Q: How can a binder satisfy a surface where charges of both signs sit among greasy side chains and exposed backbone? That is the problem posed by this site on a MarR family transcriptional regulator from Pseudonocardiaceae, and the binder is a nanobody.

The target, possibly one domain of the protein: MTASTLSHRDVEFLKAVADGRVELTASSEPHVYVDGLSCCDQFGARLLIHAGLVRRVPGNGSRIPAKLTDAGRDAIR

The starting nanobody: QVQLVESGGGLVQPGGSLRLSCAASGITLSDKDPGWYRQAPGKQRELVARSLVGGLTAYADSVKGRFTISRDNDKSTVYLQMNSLKPEDTAVYYCNIGSLTGGGEVEFESWGQGTQVTVSS

The predicted pose of the binder on its target:
């Protein structure tokens, strides 16, 4: 996956993940929070998660910090 | 020196609408994630909406579906369209722009005076 296949919105979301600003619920269809706020585009964010660009950090709690996978980091290089 | 001037507040009945504006000087918005905050009497200031570079927006659950944040980078202006207003939306509203730390906290240079929104029957 390359940066040329992602929208500007997608790239900025992934950068927010890299900056530690994104949390996910534990569900297989997680709810997405940015800066403690409910993200407007849940569908677009979930697509990036299901594409393997974003993962949850294992831990306790209802909202779990997200991090980029290696593919996610490569996608915003 | 960054200055933020909020405007557009007023008195409105429940179910009404207001559009807030935030004129930002001394800062370039195109690479920033401006947010709207509000502070009711006796309460801490809370983040209610944020506009990210790239067009992504996010909202507090209490306002999602009713409030819309937007921006005009060329005019260095941020807007908050507030619809279906409720008495619990009564607060002084502030905009701010800054780098975020993890967990959604924002480091601010200064706050403007804000604009009062009062929703009463």
């Amino acid at each position: 996956m390359t940066a040329s296949t992602l929208s500007h919105r997608d790239v900025e979301f992934l950068k927010a993940v890299a900056d530690g600003r994104v949390e996910l619920t534990a569900s297989s269809e997680p709810h997405v929070y940015v800066d403690g706020l409910s993200c407007c585009d849940q569908f677009g964010a979930r697509l990036l998660i299901h594409a393997g660009l974003v993962r949850r950090v294992p831990g306790n709690g209802s909202r779990i910090p997200a991090k980029l996978t290696d593919a996610g980091r490569d996608a915003i290089r | 020196q960054v200055q933020l001037v909020e405007s557009g507040g007023g008195l409105v009945q429940p179910g009404g609408s207001l559009r807030l504006s935030c004129a930002a000087s001394g800062i370039t918005l195109s690479d920033k994630d401006p947010g709207w905050y509000r502070q009711a009497p006796g309460k801490q200031r809370e983040l209610v909406a944020r506009s990210l570079v790239g067009g992504l927006t996010a909202y507090a659950d209490s306002v999602k579906g009713r409030f819309t944040i937007s921006r005009d980078n060329d005019k260095s202006t941020v807007y908050l369209q507030m619809n279906s207003l409720k008495p619990e939306d009564t607060a002084v509203y502030y905009c701010n722009i800054g780098s975020l730390t993890g967990g959604g906290e924002v480091e601010f240079e200064s706050w403007g005076q804000g604009t009062q929104v009062t929703v009463s029957s």

A: Every effect described here comes from computed structures, and none is confirmed by experiment. Numbering is sequential along each chain, with no antibody scheme.

At the start, the binder's CDR2 loop lies against a target helix carrying R9, E12 and F13, and pairs its backbone with the target's S38 and C40. The binder's D33 and R50 form salt bridges with the target's R21 and D35 respectively. Binder L47 and A58 rest on target L37, and binder K64 hydrogen-bonds to target S38.

Q: Taking the starting design as the running best, what does G54R in CDR2 do?

A: It is expected to hurt severely. The binder's G54 only grazes the target's H8, R9 and E12, and with arginine there the mutant has no reliable placement on the target. A long side chain may not fit so near the helix, or the loop may need a backbone shape that glycine adopts most easily.

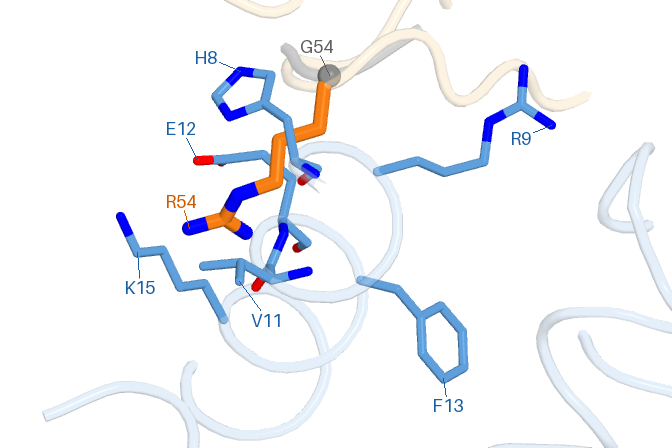
G54R is laid onto the earlier pose near target H8, R9 and E12, with the old side chain gray, the new one orange and target residues blue. The close-ups each come from a single predicted structure, whose polar contacts are dashed; a bond that most other predictions lack is treated as absent in the text.

Q: What about V53F together with G54T?

A: The modelled interface deteriorates sharply. The binder's V53 ordinarily rests against the target's E12, but this mutant cannot be positioned with confidence. Both CDR2 mutations add bulk beside the helix, and this pair alone cannot tell us which is responsible.

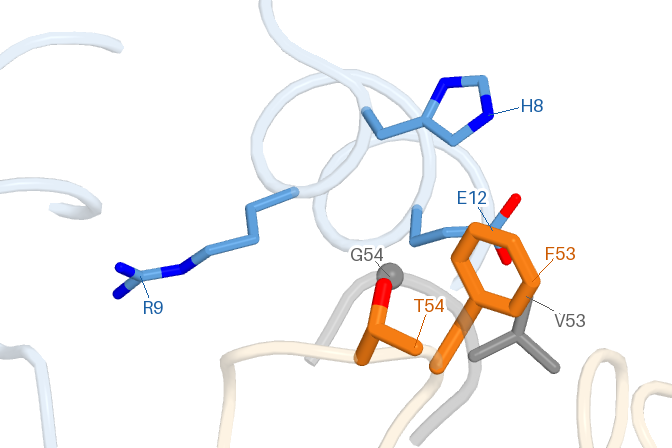
V53F and G54T are shown with target H8, R9 and E12.

Q: And V53F by itself?

A: It is predicted to be tolerated, with no real change. The phenylalanine keeps valine's contact with the target's E12 and also reaches F13 and A16, though the wider contact brings no evident gain. This suggests that G54T is the main trouble in the preceding pair. The starting design remains the running best.

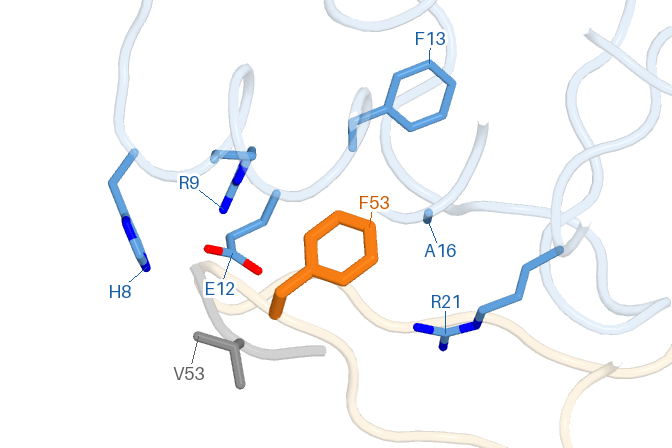
V53F is shown with target residues including E12, F13 and A16.

Q: How does L56D, also in CDR2, fare?

A: This mutant is expected to be a much weaker binder. The leucine nestles against the target's R9, F13 and C39, whereas aspartate leaves no trustworthy arrangement of the complex. Although the arginine offers an opposite charge, the patch probably needs nonpolar cover, and a carboxylate is costly to pull out of water.

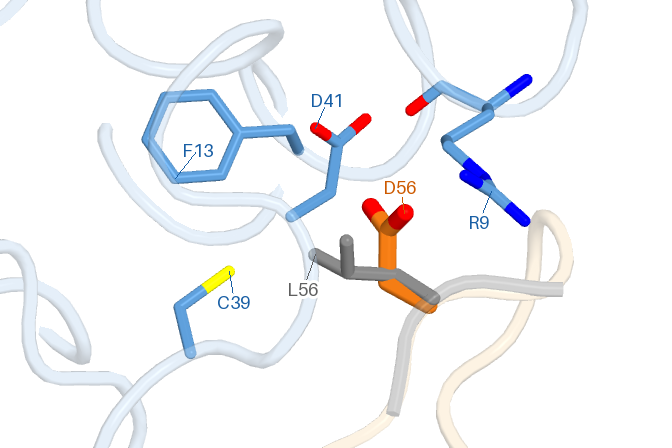
L56D is laid onto the earlier pose among target R9, F13, C39 and D41.

Q: Further along CDR2, what comes of Y59E?

A: The modelled interface improves, and this mutant becomes the running best. Glutamate keeps the tyrosine's backbone hydrogen bond with the target's S38 and adds contact with C40. Its flexible side chain may settle against that loop more readily than a ring does. Two hydrogen bonds disappear, from the binder's G55 backbone to target R9 and from the binder's K64 to the backbone of target C39, so the contacts explain the gain only partly.

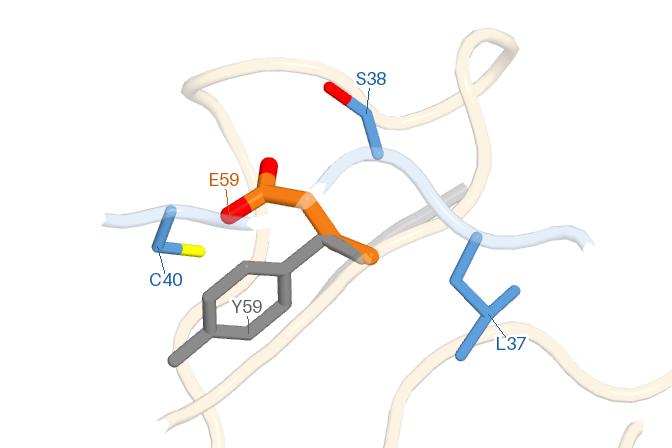
Y59E is shown beside target L37, S38 and C40.

Q: With E59 carried forward, what does D33G in CDR1 do?

A: It is predicted to be highly damaging. The binder's D33 forms a salt bridge with the target's R21, and without its side chain the binding geometry becomes uncertain. The aspartate plausibly matters all the more because the binder's R50, another positive charge, sits close to that arginine. Glycine could also loosen the loop.

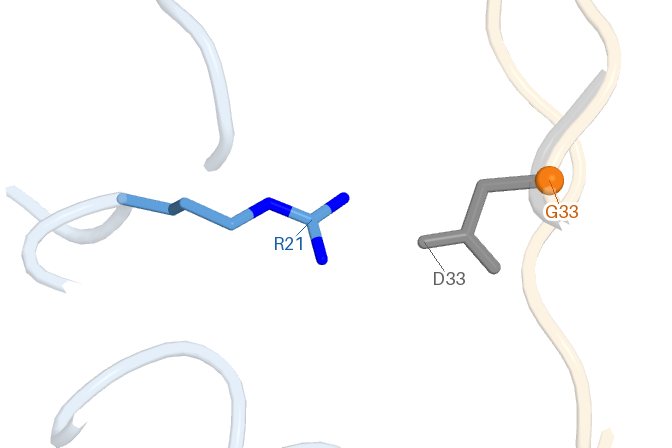
D33G is laid onto the earlier pose next to target R21.

Q: Suppose two tryptophans go in, G55W in CDR2 and L100W in CDR3?

A: The modelled interface is about as good as before, so neither is kept. Where the binder's G55 only brushes the target's R9, W55 makes a backbone hydrogen bond to it. W100 retains leucine's contact with target R21 and extends to D35. Meanwhile, the binder's L56 loses touch with target C39. Both rings seem to find room, though their separate effects are unknown.

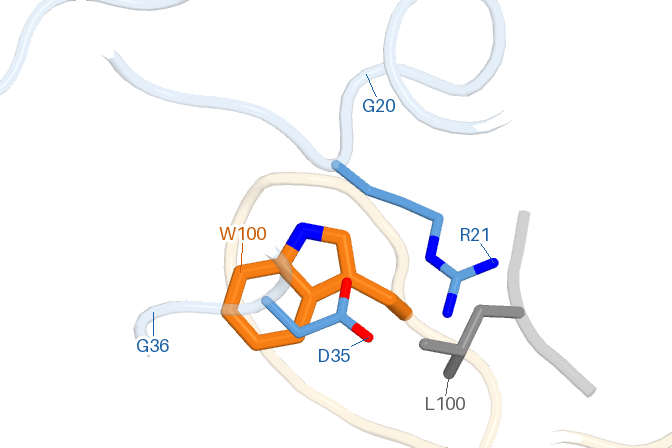
L100W is shown near target R21 and D35, with the old binder laid onto the new pose.

Q: What happens with L52E in CDR2?

A: Expect it to hurt a great deal. In the running best, the binder's L52 leans on the target's V34, and the glutamate mutant finds no dependable fit. The likely cost is trading a hydrophobic contact for a charge that valine cannot satisfy.

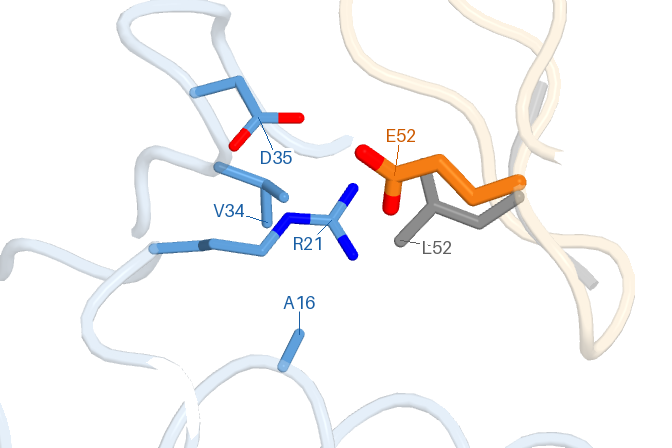
L52E is laid onto the earlier pose among target A16, R21, V34 and D35.

Q: Returning to binder position 59, how does E59N compare?

A: It is predicted to be tolerated, leaving things essentially level. Asparagine preserves the backbone hydrogen bond with the target's S38 but gives up the contact with C40. Neither that contact nor the negative charge appears essential, which leaves the advantage over tyrosine unexplained. E59 stays.

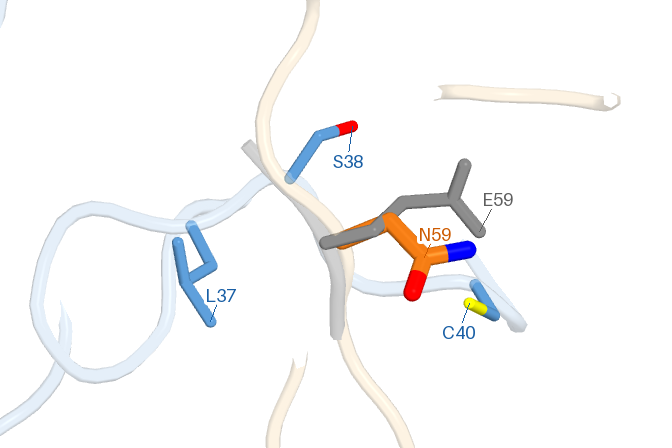
E59N is shown beside target L37, S38 and C40.

Q: And D33M combined with E59D?

A: The result is expected to be a far weaker binder, with no convincing placement. Methionine cannot replace the binder's D33 in its salt bridge with target R21. Aspartate shortens the side chain that touches target C40, at the position whose backbone pairs with S38. Since D33G is damaging and E59N tolerated, the lost bridge is the likelier cause, but neither mutation is isolated here.

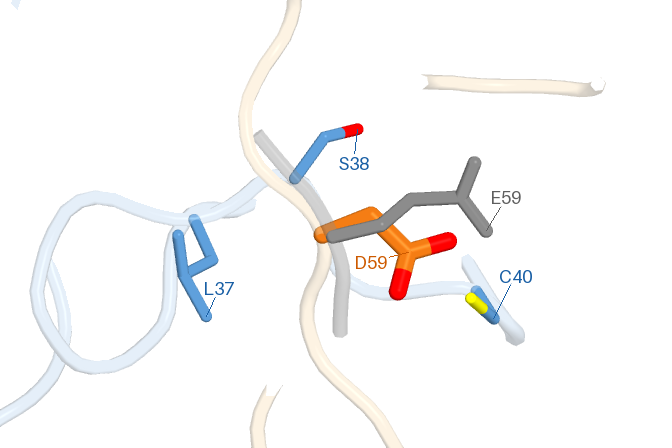
E59D is laid onto the earlier pose beside target L37, S38 and C40.

Q: What does a small polar residue do in CDR2, as in L52S?

A: The modelled interface deteriorates badly. Serine lacks the bulk with which the binder's L52 covers the target's V34, and the complex again has no well-defined arrangement. With glutamate and serine both faring poorly, the shared cause looks like the loss of leucine's nonpolar surface, more than any added charge.

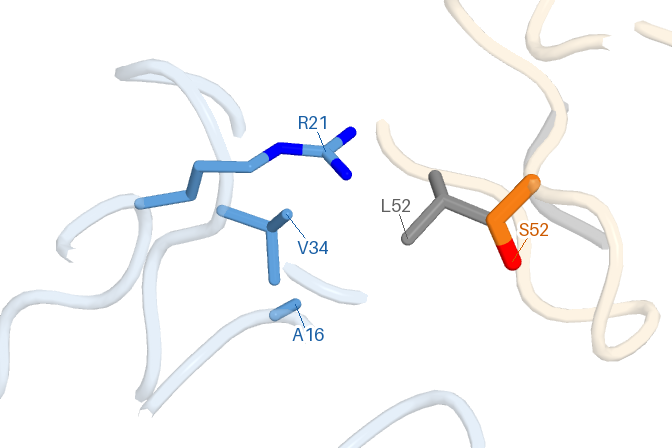
L52S is laid onto the earlier pose near target A16, R21 and V34.

Q: What about swapping leucine for its isomer with L56I?

A: That is predicted to be advantageous, and it joins E59 in the running best. Leucine touches the target's R9, F13 and C39, while isoleucine touches E12 and F13. Branching closer to the backbone may fit the helix face better while preserving the hydrophobic cover that aspartate cannot supply. In this design, the binder's G55 also has its backbone hydrogen bond to target R9 again.

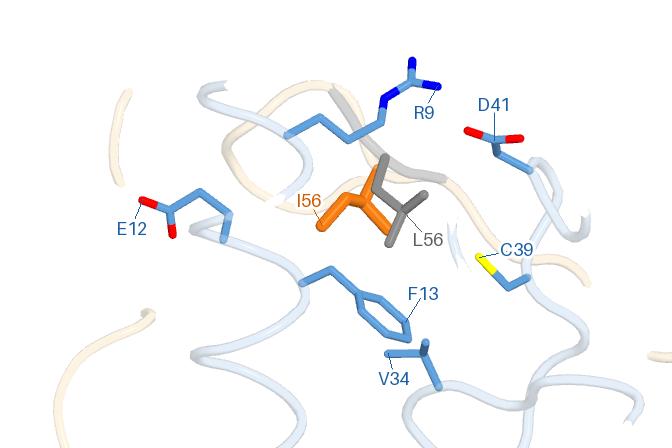
L56I is shown with target residues including R9, E12, F13 and C39.

Q: Over in CDR3, what is the effect of G104N?

A: It is expected neither to help nor to hurt, and it is not kept. Neither glycine nor asparagine makes a consistent contact with the target, so the added amide presumably stays in water.

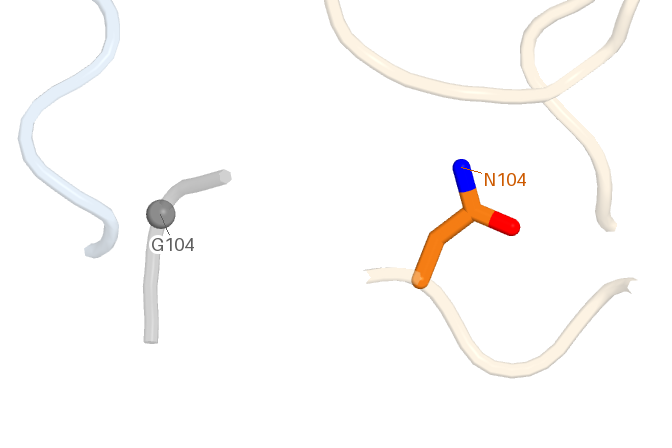
G104N is shown with the old binder laid onto the new pose, and no target residue is close enough to be drawn.

Q: How about replacing both neighboring CDR2 glycines, with G54S and G55L?

A: The pair is predicted to be severely damaging. In the running best, the binder's G54 skims the target's H8, R9 and E12 while G55 hydrogen-bonds to R9, but the mutant's position is unresolved. Suspicion falls on G54S, because every mutant lacking that glycine fares badly and position 55 accepts tryptophan in another pair. Still, G55L could contribute.

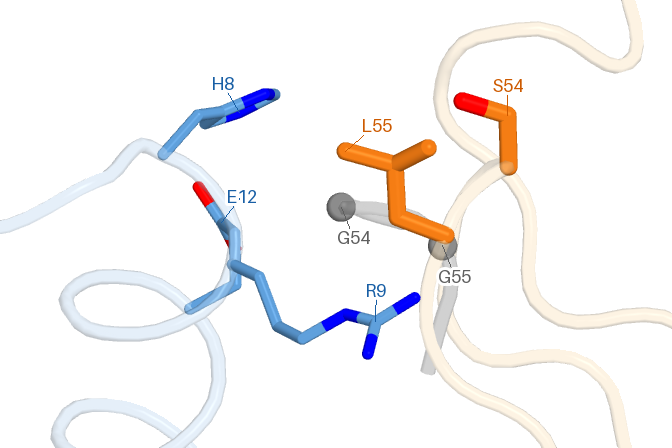
G54S and G55L are laid onto the earlier pose near target H8, R9 and E12.

Q: What if V53F comes with I56L?

A: This is expected to hurt heavily. The binder's F53 touches only the target's E12, just as valine does. L56 leaves target E12 and F13 for R9, C39, C40 and D41. The binder's G54 gains a backbone hydrogen bond to R9, while its E59 loses contact with C40.

Neither mutated residue now covers target F13, which may be the cost. Reversing the helpful L56I probably contributes, and the phenylalanine may be less harmless here than in the starting design. V53 and I56 stay.

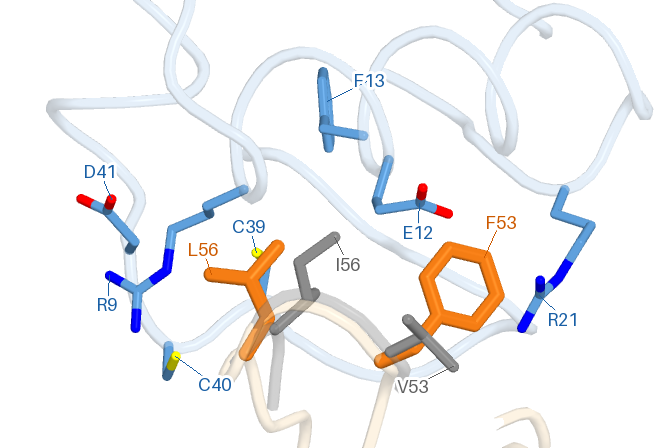
I56L and V53F are shown with target residues including R9, E12, F13 and C39.

Q: What do G98R and E105K in CDR3 do together?

A: This mutant is expected to be a stronger binder and becomes the running best. The binder's G98 has no regular partner, whereas R98 forms a salt bridge with the target's D35, despite lying near the like-charged R21. Position 105 makes no lasting contact as either glutamate or lysine. Elsewhere, binder L52 gains contact with target R21, and the backbone of binder G103 hydrogen-bonds to target D19.

The new bridge is an appealing explanation, but the charge reversal at 105 could influence the loop or act at a distance, so the credit belongs to the pair.

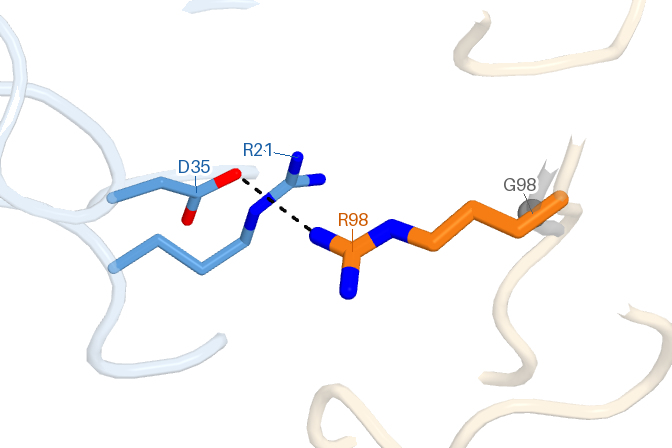
G98R is shown with target R21 and D35.

Q: Which design is best overall?

A: The one carrying L56I, Y59E, G98R and E105K. Its modelled interface is confidently placed and greatly improved over the start, and it also includes a salt bridge between binder D61 and target R63.

Its sequence is: QVQLVESGGGLVQPGGSLRLSCAASGITLSDKDPGWYRQAPGKQRELVARSLVGGITAEADSVKGRFTISRDNDKSTVYLQMNSLKPEDTAVYYCNIRSLTGGGKVEFESWGQGTQVTVSS

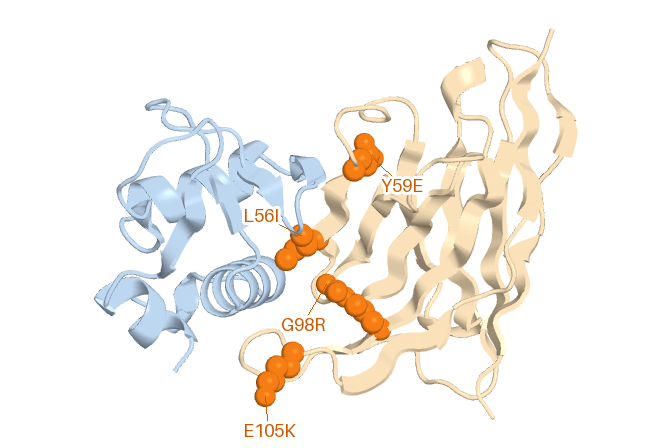
The final complex shows the target in pale blue and the binder in pale orange, with side chains that differ from the start as orange spheres.

Q: So what does this target want from a binder?

A: The predictions favor matched charges beside well-fitted hydrophobic contacts. On the binder, that means aspartate at 33 for the target's R21, and arginine at 50 for its D35, joined by R98 as introduced with K105. They favor leucine at binder position 52 against target V34, isoleucine at 56 against target E12 and F13, and glycine at 54 beside the helix. Binder positions 57 and 59 pair through their backbones with target C40 and S38, with glutamate or asparagine suiting 59.

They argue against removing the binder's acid at 33, putting polar residues at 52 or aspartate at 56, and adding a side chain at 54. Larger aromatic residues at 53, 55 and 100 bring no predicted gain in the mutants tried, even where they touch more of the target.